The surface that this nanobody covered on the bacterial acetolactate synthase 2 small subunit was made up of a stretch of helix and several strands. It mixed hydrophobic side chains with acidic groups on the helix and lysines on the strands.

Target sequence: MNNYKLIIMTDDRQVVLERILQVTRYRGFLINGINAQVNTGNQIATIELYVSSERPIELLIDQINKLIDIKGVKVDNKAENNSAQQHSA

Starting nanobody sequence: EVQLVESGGGLVQPGGSLTLSCAASGSIFSGLIMAWYRQAPGKKRELVAGIKGYGRTNYMDSVKGRFTISRDNAKNSVYLQMNSLRAEDTAVYYCAADYFSNSPEPDYWGQGTLVTVSS

This is the structural model for those sequences.
Amino acid sequence: MNNYKLIIMTDDRQVVLERILQVTRYRGFLINGINAQVNTGNQIATIELYVSSERPIELLIDQINKLIDIKGVKVDNKAENNSAQQHSA
Amino acid sequence: EVQLVESGGGLVQPGGSLTLSCAASGSIFSGLIMAWYRQAPGKKRELVAGIKGYGRTNYMDSVKGRFTISRDNAKNSVYLQMNSLRAEDTAVYYCAADYFSNSPEPDYWGQGTLVTVSS
Repeated sequence: MNNYKLIIMTDDRQVVLERILQVTRYRGFLINGINAQVNTGNQIATIELYVSSERPIELLIDQINKLIDIKGVKVDNKAENNSAQQHSA
Repeated sequence: EVQLVESGGGLVQPGGSLTLSCAASGSIFSGLIMAWYRQAPGKKRELVAGIKGYGRTNYMDSVKGRFTISRDNAKNSVYLQMNSLRAEDTAVYYCAADYFSNSPEPDYWGQGTLVTVSS
């Protein structure tokens, strides 16, 4: 079981959040947390998505990047809770 | 942290062809937006071509129809096929990567590979 934090940037549309959550569950990723913030100056939403799975994170990244209005997805390795072993690598 | 290593540069005659390659490591490649930039001596660095993880491409006008950007996500590689080369294509070519399409600057750069088009 691996834990991941994804940083997702997208246009400010409420339906995008629902589709991100749907794809995440469909691909077998457990959702441990979510934080969404909108920059009112440029109408871009930043979503922090905390997930865990035995499956490769690439499966989720590829599906999220196919959604309309997604600017991109980044894995934030600094946020791993069990990173003492993985951080050194 | 992403490392980008370009290869395939060299000397070529006008009208010739050359393929540049860029190998990426240290990140999930399919999540990266890849691009080629070039910089001629005394000129600003300029975007040549870009490609998103799912294959959408864009080109600067002066290379459209002559250059083709492509990627192989299984090999963590991006390519620039350059045909009908002209003297004005002489430059150092840089591979670049972004996470987000609205970024003002690439997140990562390669060290560059020199392309010289000369008779």

All structures and binding outcomes here were predicted from modelled interfaces, and none was measured. Residues are numbered sequentially along each chain, without an antibody numbering scheme.

At the start, the binder's CDR1 loop lay against the helix, where Ile28 packed against target Glu58 and Ile61, and Ser30 hydrogen-bonded to target Asp62. Its CDR3 loop met the strands through Tyr99, Phe100 and Ser101. Each round edited the best design so far, called the incumbent, and was judged against it.

## Round 1: Ser101Pro

Ser101Pro, in CDR3, brought a large predicted loss. The serine had shared a backbone-to-backbone hydrogen bond with target Lys71, and the proline variant could not be placed reliably on the target. Proline lacks an amide hydrogen and restricts the backbone, so it may have disrupted either that bond or the loop's shape. The starting design remained the incumbent.

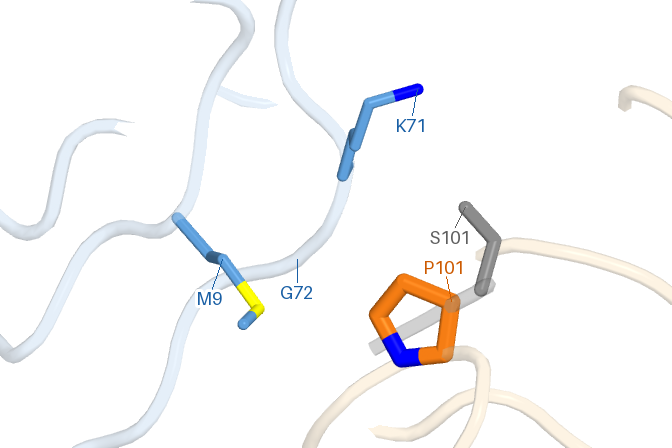
Ser101Pro is shown with the old side chain in gray, the new one in orange, and target Met9, Lys71 and Gly72 in blue. Only one of the repeated predictions is pictured each time, with dashes for its possible hydrogen bonds; the text counts only contacts that most of the models share.

## Round 2: Gly31Ala

Gly31Ala, in CDR1, was predicted to be harmless, leaving the ranking about the same. Like glycine, alanine only grazed target Ile61, Asn65 and Val73. There seemed to be room for a methyl group, but it added no firm contact here, and the edit was not kept.

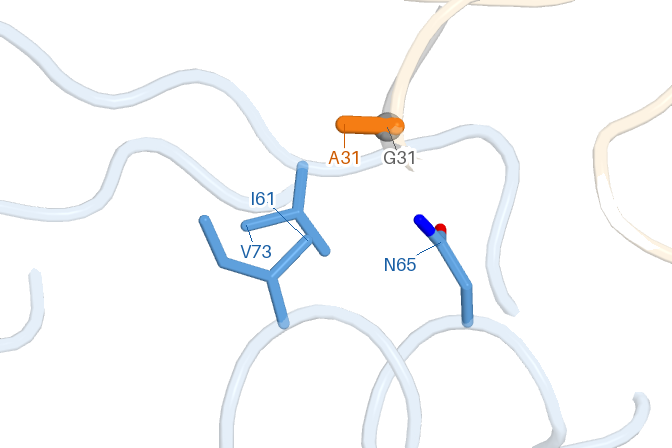
Gly31Ala is shown beside target Ile61, Asn65 and Val73.

## Round 3: Ser30Arg + Phe100Leu + Ser101Ala

The predicted effect of Ser30Arg + Phe100Leu + Ser101Ala was strongly negative. Binder Phe100 had nestled among target Ile7, Met9, Gly72, Val73 and Lys74, a largely nonpolar patch that leucine might cover less fully. Arginine also replaced the small serine that had bonded to target Asp62. No dependable binding geometry emerged, and the loss could not be assigned to any one edit.

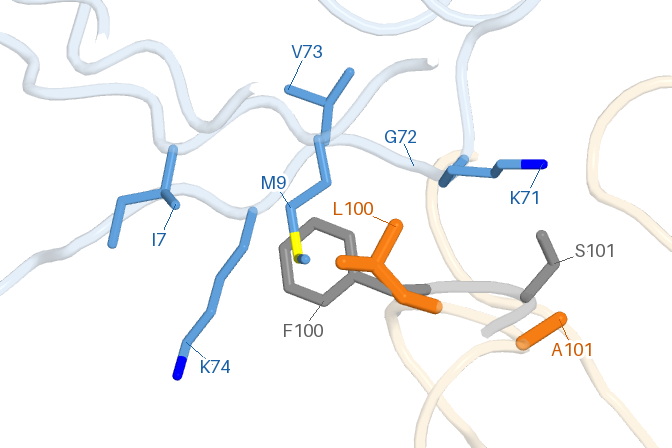
Phe100Leu and Ser101Ala are overlaid on the incumbent's pose near target Ile7, Met9 and Lys71 to Lys74.

## Round 4: Ile28His + Phe100Leu + Asn102Gln

Ile28His + Phe100Leu + Asn102Gln was predicted to be very harmful. The edits put a more polar residue against the target's helix, removed the ring from its strands, and lengthened binder Asn102, which had only brushed target Met9, Ile44 and Lys71. The variant's placement was uncertain, perhaps because CDR1 and CDR3 were disturbed together.

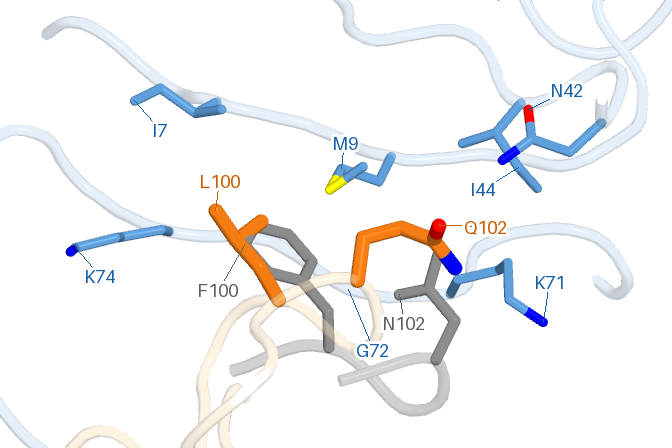
Phe100Leu and Asn102Gln appear with target residues including Ile7, Met9, Ile44 and Lys71.

## Round 5: Gly31Glu + Ile33Asp + Phe100Met

A large predicted loss followed Gly31Glu + Ile33Asp + Phe100Met. Binder Gly31 had lain near the hydrophobic target residues Ile61 and Val73, while binder Ile33 had just reached target Lys71. With no trustworthy model of the new complex, the cause stayed open. Burying an acid is costly, but exchanging a rigid ring for flexible methionine could also have mattered.

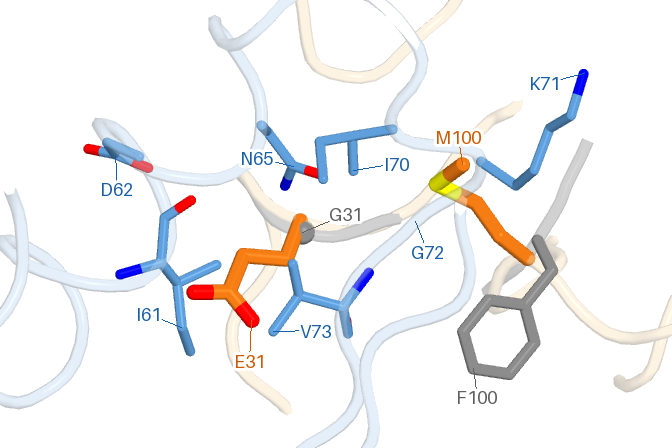
Phe100Met and Gly31Glu are overlaid on the incumbent's pose near target Ile61, Asn65, Lys71 and Val73.

## Round 6: Asn102Tyr

Asn102Tyr alone had a strongly negative predicted effect. The asparagine had made only glancing contact with target Met9, Ile44 and Lys71, yet with tyrosine the binder found no convincing position. The ring may have been too bulky, or asparagine may have supported the turn of CDR3. Light contact did not mean that a position was free to change.

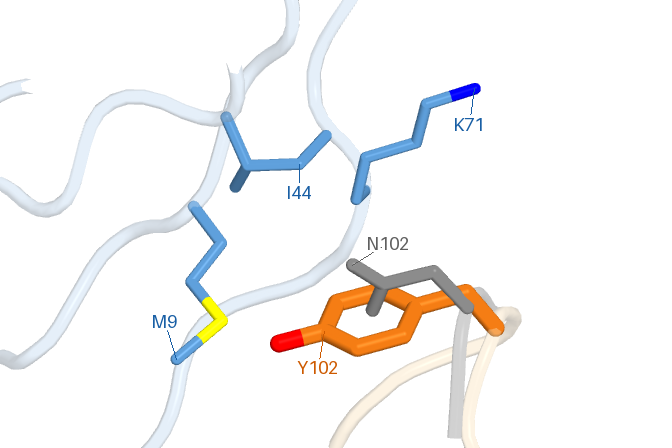
Asn102Tyr is shown beside target Met9, Ile44 and Lys71.

## Round 7: Tyr54Ser

Tyr54Ser, in CDR2, was predicted to be very harmful. The tyrosine had merely skimmed target Asn65, but the serine variant could not be positioned with confidence. That faint contact did not explain so large a loss.

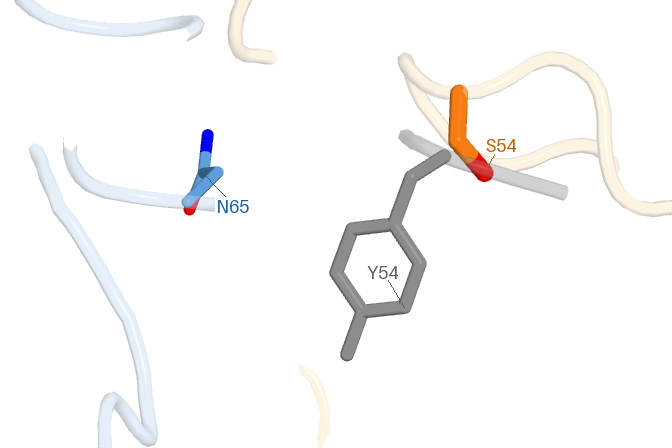
Tyr54Ser is shown beside target Asn65.

## Round 8: Gly31Lys

Gly31Lys produced a large predicted loss. Glycine had sat close to target Ile61, Asn65 and Val73, and lysine left the binding geometry unresolved. Since alanine had been tolerated, the likely problem was fitting a long, charged side chain into a small, partly hydrophobic space. The starting design was still the incumbent.

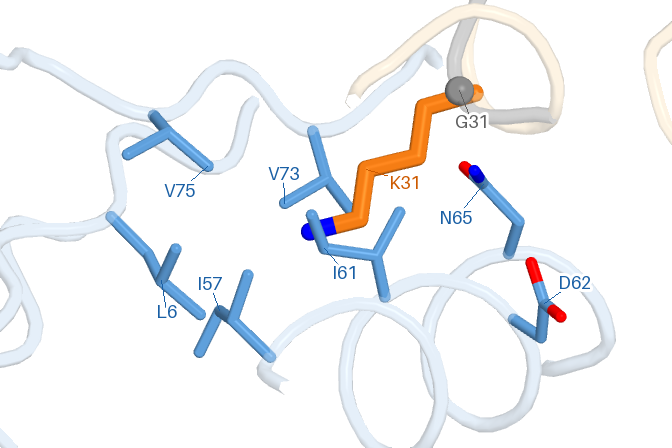
Gly31Lys is overlaid on the incumbent's pose among target residues including Ile61, Asn65 and Val73.

## Round 9: Ile28Tyr

Ile28Tyr gave a predicted gain and was carried forward into a new incumbent. Tyrosine kept the packing that isoleucine had made against target Glu58 and Ile61, and extended it to target Ile57 and Val75. The larger ring probably helped by spanning the helix and the neighbouring strand, covering hydrophobic surface that the shorter side chain had not reached.

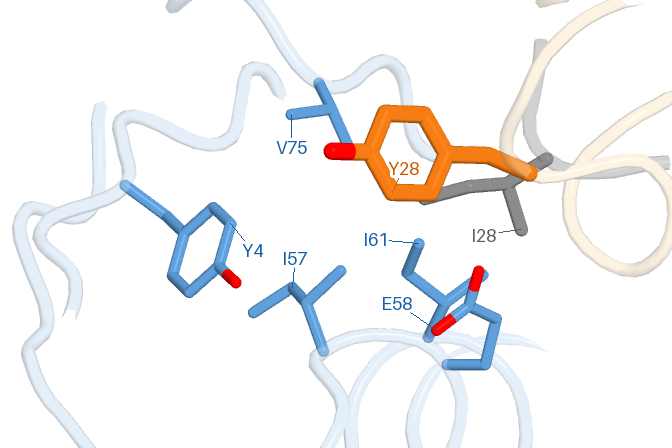
Ile28Tyr is shown with target Tyr4, Ile57, Glu58, Ile61 and Val75.

## Round 10: Ser30His + Gly31Ala + Tyr54Gly

Ser30His + Gly31Ala + Tyr54Gly was predicted to be helpful, and all three edits joined the incumbent. Binder His30 preserved the hydrogen bond to target Asp62, packed against target Glu58 and Asp62, and bonded through its backbone to target Asn65. Binder Ala31 now rested against target Ile61 and Val73, which glycine had only grazed.

Some contacts were given up. In the previous incumbent, binder Tyr54 had come to bond with target Asp62 and pack against Asp62 and Lys66, whereas glycine scarcely reached target Asn65. A closer fit of CDR1 may have outweighed this. Alanine at 31 had earlier been neutral and serine at 54 very harmful, so the effects at these positions may have depended on the surrounding sequence.

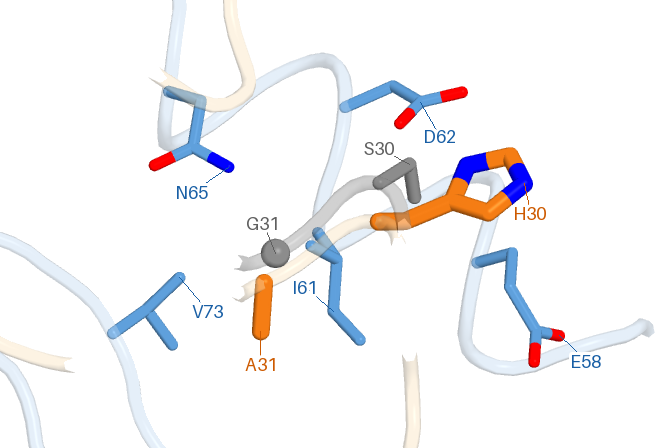
Ser30His and Gly31Ala appear with target Glu58, Ile61, Asp62, Asn65 and Val73.

## Round 11: Asp98Lys

The predicted effect of Asp98Lys was positive, and the edit was kept. Neither residue at this CDR3 position held a lasting contact with the target, so contacts did not explain the gain. Reversing the charge might have altered the loop's preferred shape or its longer-range electrostatics.

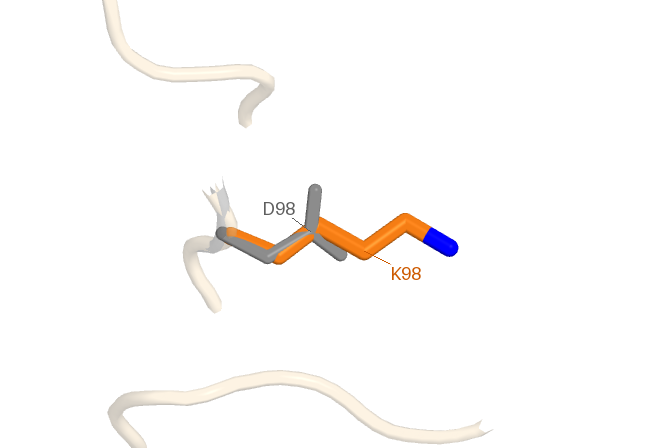
Asp98Lys is shown with no target residue close enough to be drawn.

## Round 12: His30Ser

His30Ser, a return to the starting residue, led to a predicted loss. Serine still hydrogen-bonded to target Asp62, but the packing against target Glu58 and the backbone bond to target Asn65 disappeared. This isolated one part of round 10 and suggested that the position contributed more than its bond to the aspartate. Histidine stayed.

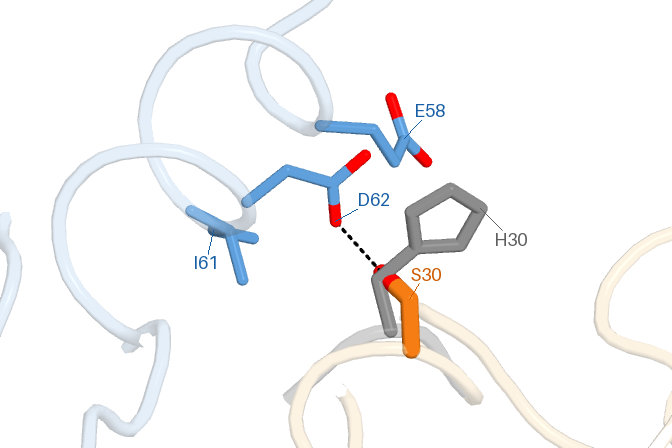
His30Ser is shown beside target Glu58, Ile61 and Asp62.

## Round 13: His30Asn + Gly54Asp + Ser101Lys

His30Asn + Gly54Asp + Ser101Lys was predicted to be highly harmful. Binder Ser101 had held the backbone of target Lys71 through both its own backbone and its hydroxyl, an arrangement lysine would struggle to copy. Aspartate at binder position 54 might also have been repelled by target Asp62. The variant had no reliable placement, leaving each edit's share unknown.

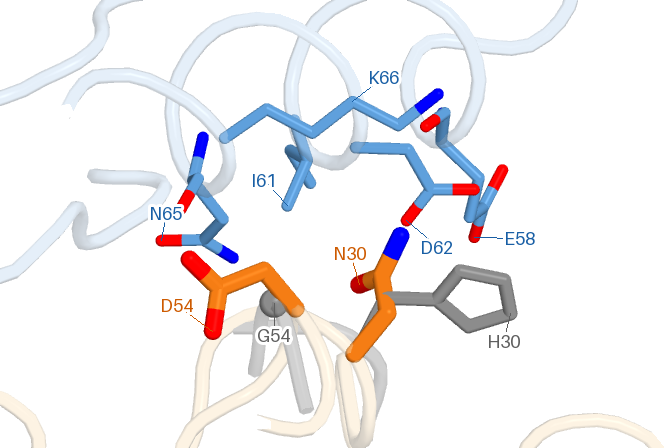
His30Asn and Gly54Asp are overlaid on the incumbent's pose near target Glu58, Asp62, Asn65 and Lys66.

## Round 14: Gly53Tyr

Gly53Tyr, in CDR2, caused a large predicted loss. Locally, it only traded a faint contact with target Asn65 for one with target Asp62. Elsewhere, binder His30 lost its backbone bond to target Asn65, and binder Ala31 lost its packing against target Val73. The added bulk appeared to have shifted CDR1, showing how an edit in one loop could cost contacts in another.

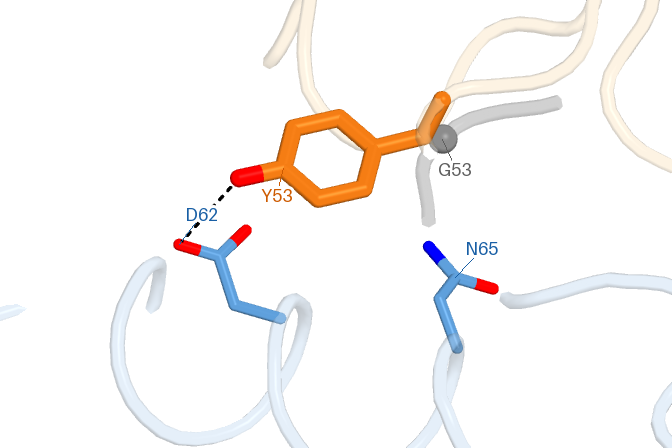
Gly53Tyr is shown beside target Asp62 and Asn65.

## Round 15: Tyr28Ile

The reversion Tyr28Ile had a negative predicted effect. In this incumbent, the tyrosine packed against target Ile57 and Val75 and hydrogen-bonded to target Asn77. Isoleucine maintained no consistent contact, which supported the idea that this position needed reach. Tyrosine was retained.

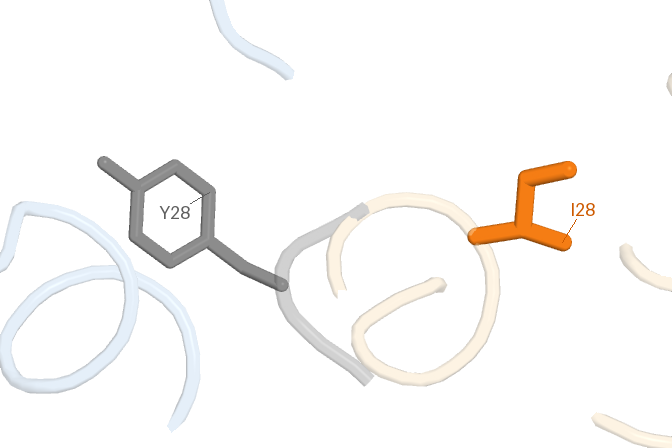
Tyr28Ile is shown with the old binder laid onto the new pose and no target residue near enough to draw.

## Round 16: His30Asn

His30Asn on its own was predicted to be harmless, ranking about level with the incumbent. Asparagine kept the packing against target Glu58 and the bonds to target Asp62 and Asn65. It added a bond to the backbone of target Glu58 and contact with target Ile61, while binder Tyr28 regained its packing against both.

These extra contacts brought no clear gain, so histidine stayed. The result also suggested that the loss in round 13 had come from the other edits or from the combination.

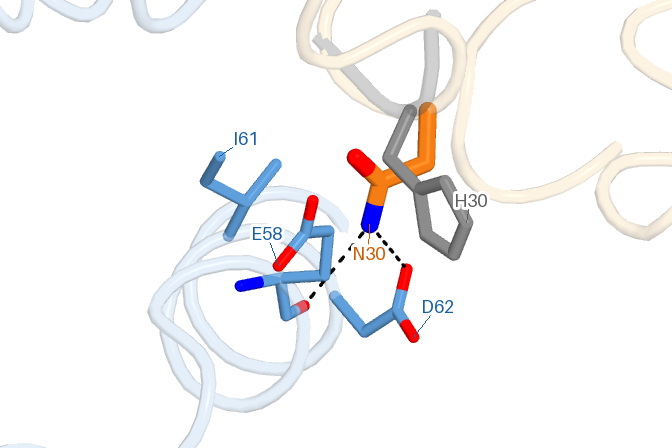
His30Asn is shown beside target Glu58, Ile61 and Asp62.

## Round 17: Tyr99Phe + Phe100Ser + Ser101Arg

With Tyr99Phe + Phe100Ser + Ser101Arg, the predicted loss was large. Binder position 99, which had leaned on target Lys74, stayed aromatic, but position 100 lost the ring that covered the strands and position 101 lost the hydroxyl that bonded to target Lys71. The latter changes seemed the likelier causes, although no credible complex was available to separate them.

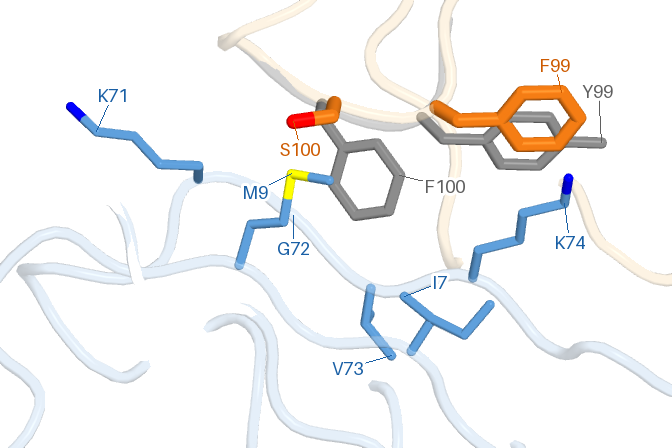
Phe100Ser and Tyr99Phe are overlaid on the incumbent's pose near target Ile7, Met9 and Lys71 to Lys74.

## Round 18: Phe100Tyr

Phe100Tyr was predicted to be very harmful. Phenylalanine had fitted against target Ile7, Met9, Gly72, Val73 and Lys74, and adding just a hydroxyl left the binder without a well-defined position. The site probably lacked either the room or a hydrogen-bond partner for that group. This isolated edit showed how sensitive the position was, even to a normally conservative change.

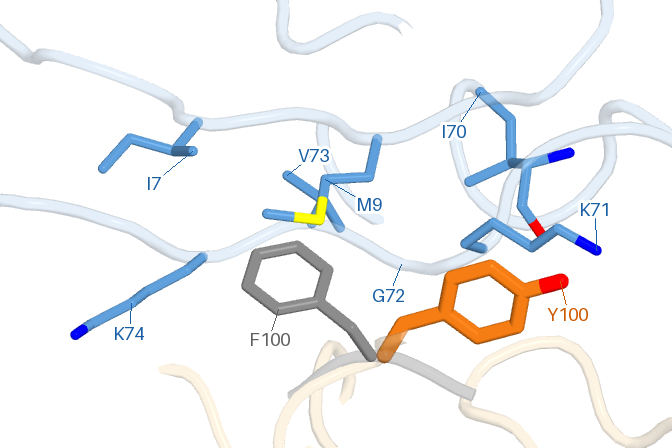
Phe100Tyr is overlaid on the incumbent's pose near target Ile7, Met9 and Ile70 to Lys74.

## Round 19: Tyr28Asp + Gly54Met + Phe100Tyr

The predicted effect of Tyr28Asp + Gly54Met + Phe100Tyr was strongly negative. Aspartate replaced the ring that had covered target Ile57 and Val75, and methionine added bulk near target Asn65. The binding geometry was again uncertain. Because Phe100Tyr alone had already produced a large loss, this round said little about the other two edits.

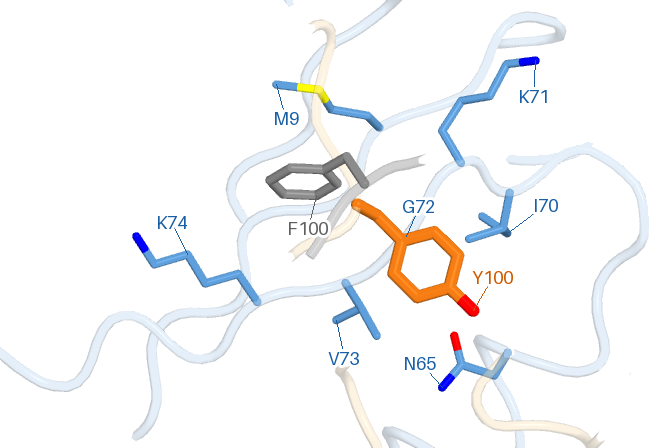
Phe100Tyr from this variant is overlaid on the incumbent's pose near target Met9, Asn65 and Ile70 to Lys74.

## The best design and what the target favored

The best design was the incumbent from round 11, carrying Ile28Tyr + Ser30His + Gly31Ala + Tyr54Gly + Asp98Lys. It showed a large predicted gain over the start, and its interface was modelled with confidence.

Final nanobody sequence: EVQLVESGGGLVQPGGSLTLSCAASGSYFHALIMAWYRQAPGKKRELVAGIKGGGRTNYMDSVKGRFTISRDNAKNSVYLQMNSLRAEDTAVYYCAAKYFSNSPEPDYWGQGTLVTVSS

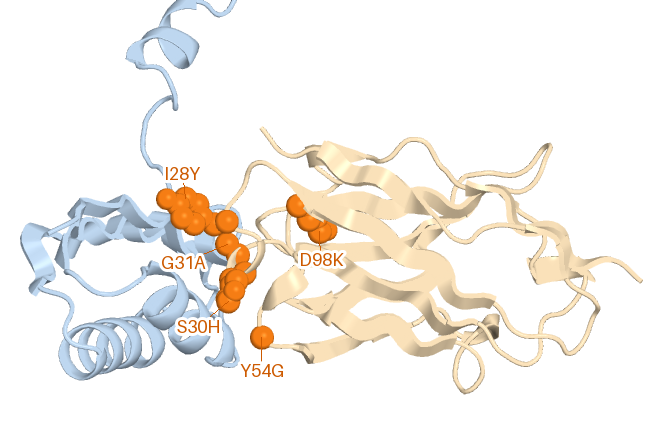
The final complex is shown with the target in pale blue, the binder in pale orange, and side chains that differ from the start as orange spheres.

On the target's strands, the predictions favored keeping binder Phe100 on the nonpolar patch around target Ile7, Met9 and Val73, with the small, polar binder Ser101 bonded to the backbone of target Lys71. Binder Tyr99 and Asn102 flanked them, packing against target Lys74 and Lys71 respectively. Lysine was preferred to aspartate at binder position 98, without an evident contact to explain it.

Around the helix, they favored a long aromatic side chain, tyrosine, at binder position 28 to reach target Ile57, Val75 and Asn77. Binder position 30 suited histidine or asparagine, which could pack against target Glu58 while bonding to target Asp62. Binder position 31 called for something small, with alanine fitting against target Ile61 and Val73.

The predictions argued against long, charged side chains at binder position 31, a bulky ring at 53 or 102, proline at 101, and even an added hydroxyl at 100. Every variant that replaced binder Phe100 or Ser101 fared far worse, though most also carried other edits. Glycine at binder position 54 was supported only alongside the CDR1 edits that accompanied it.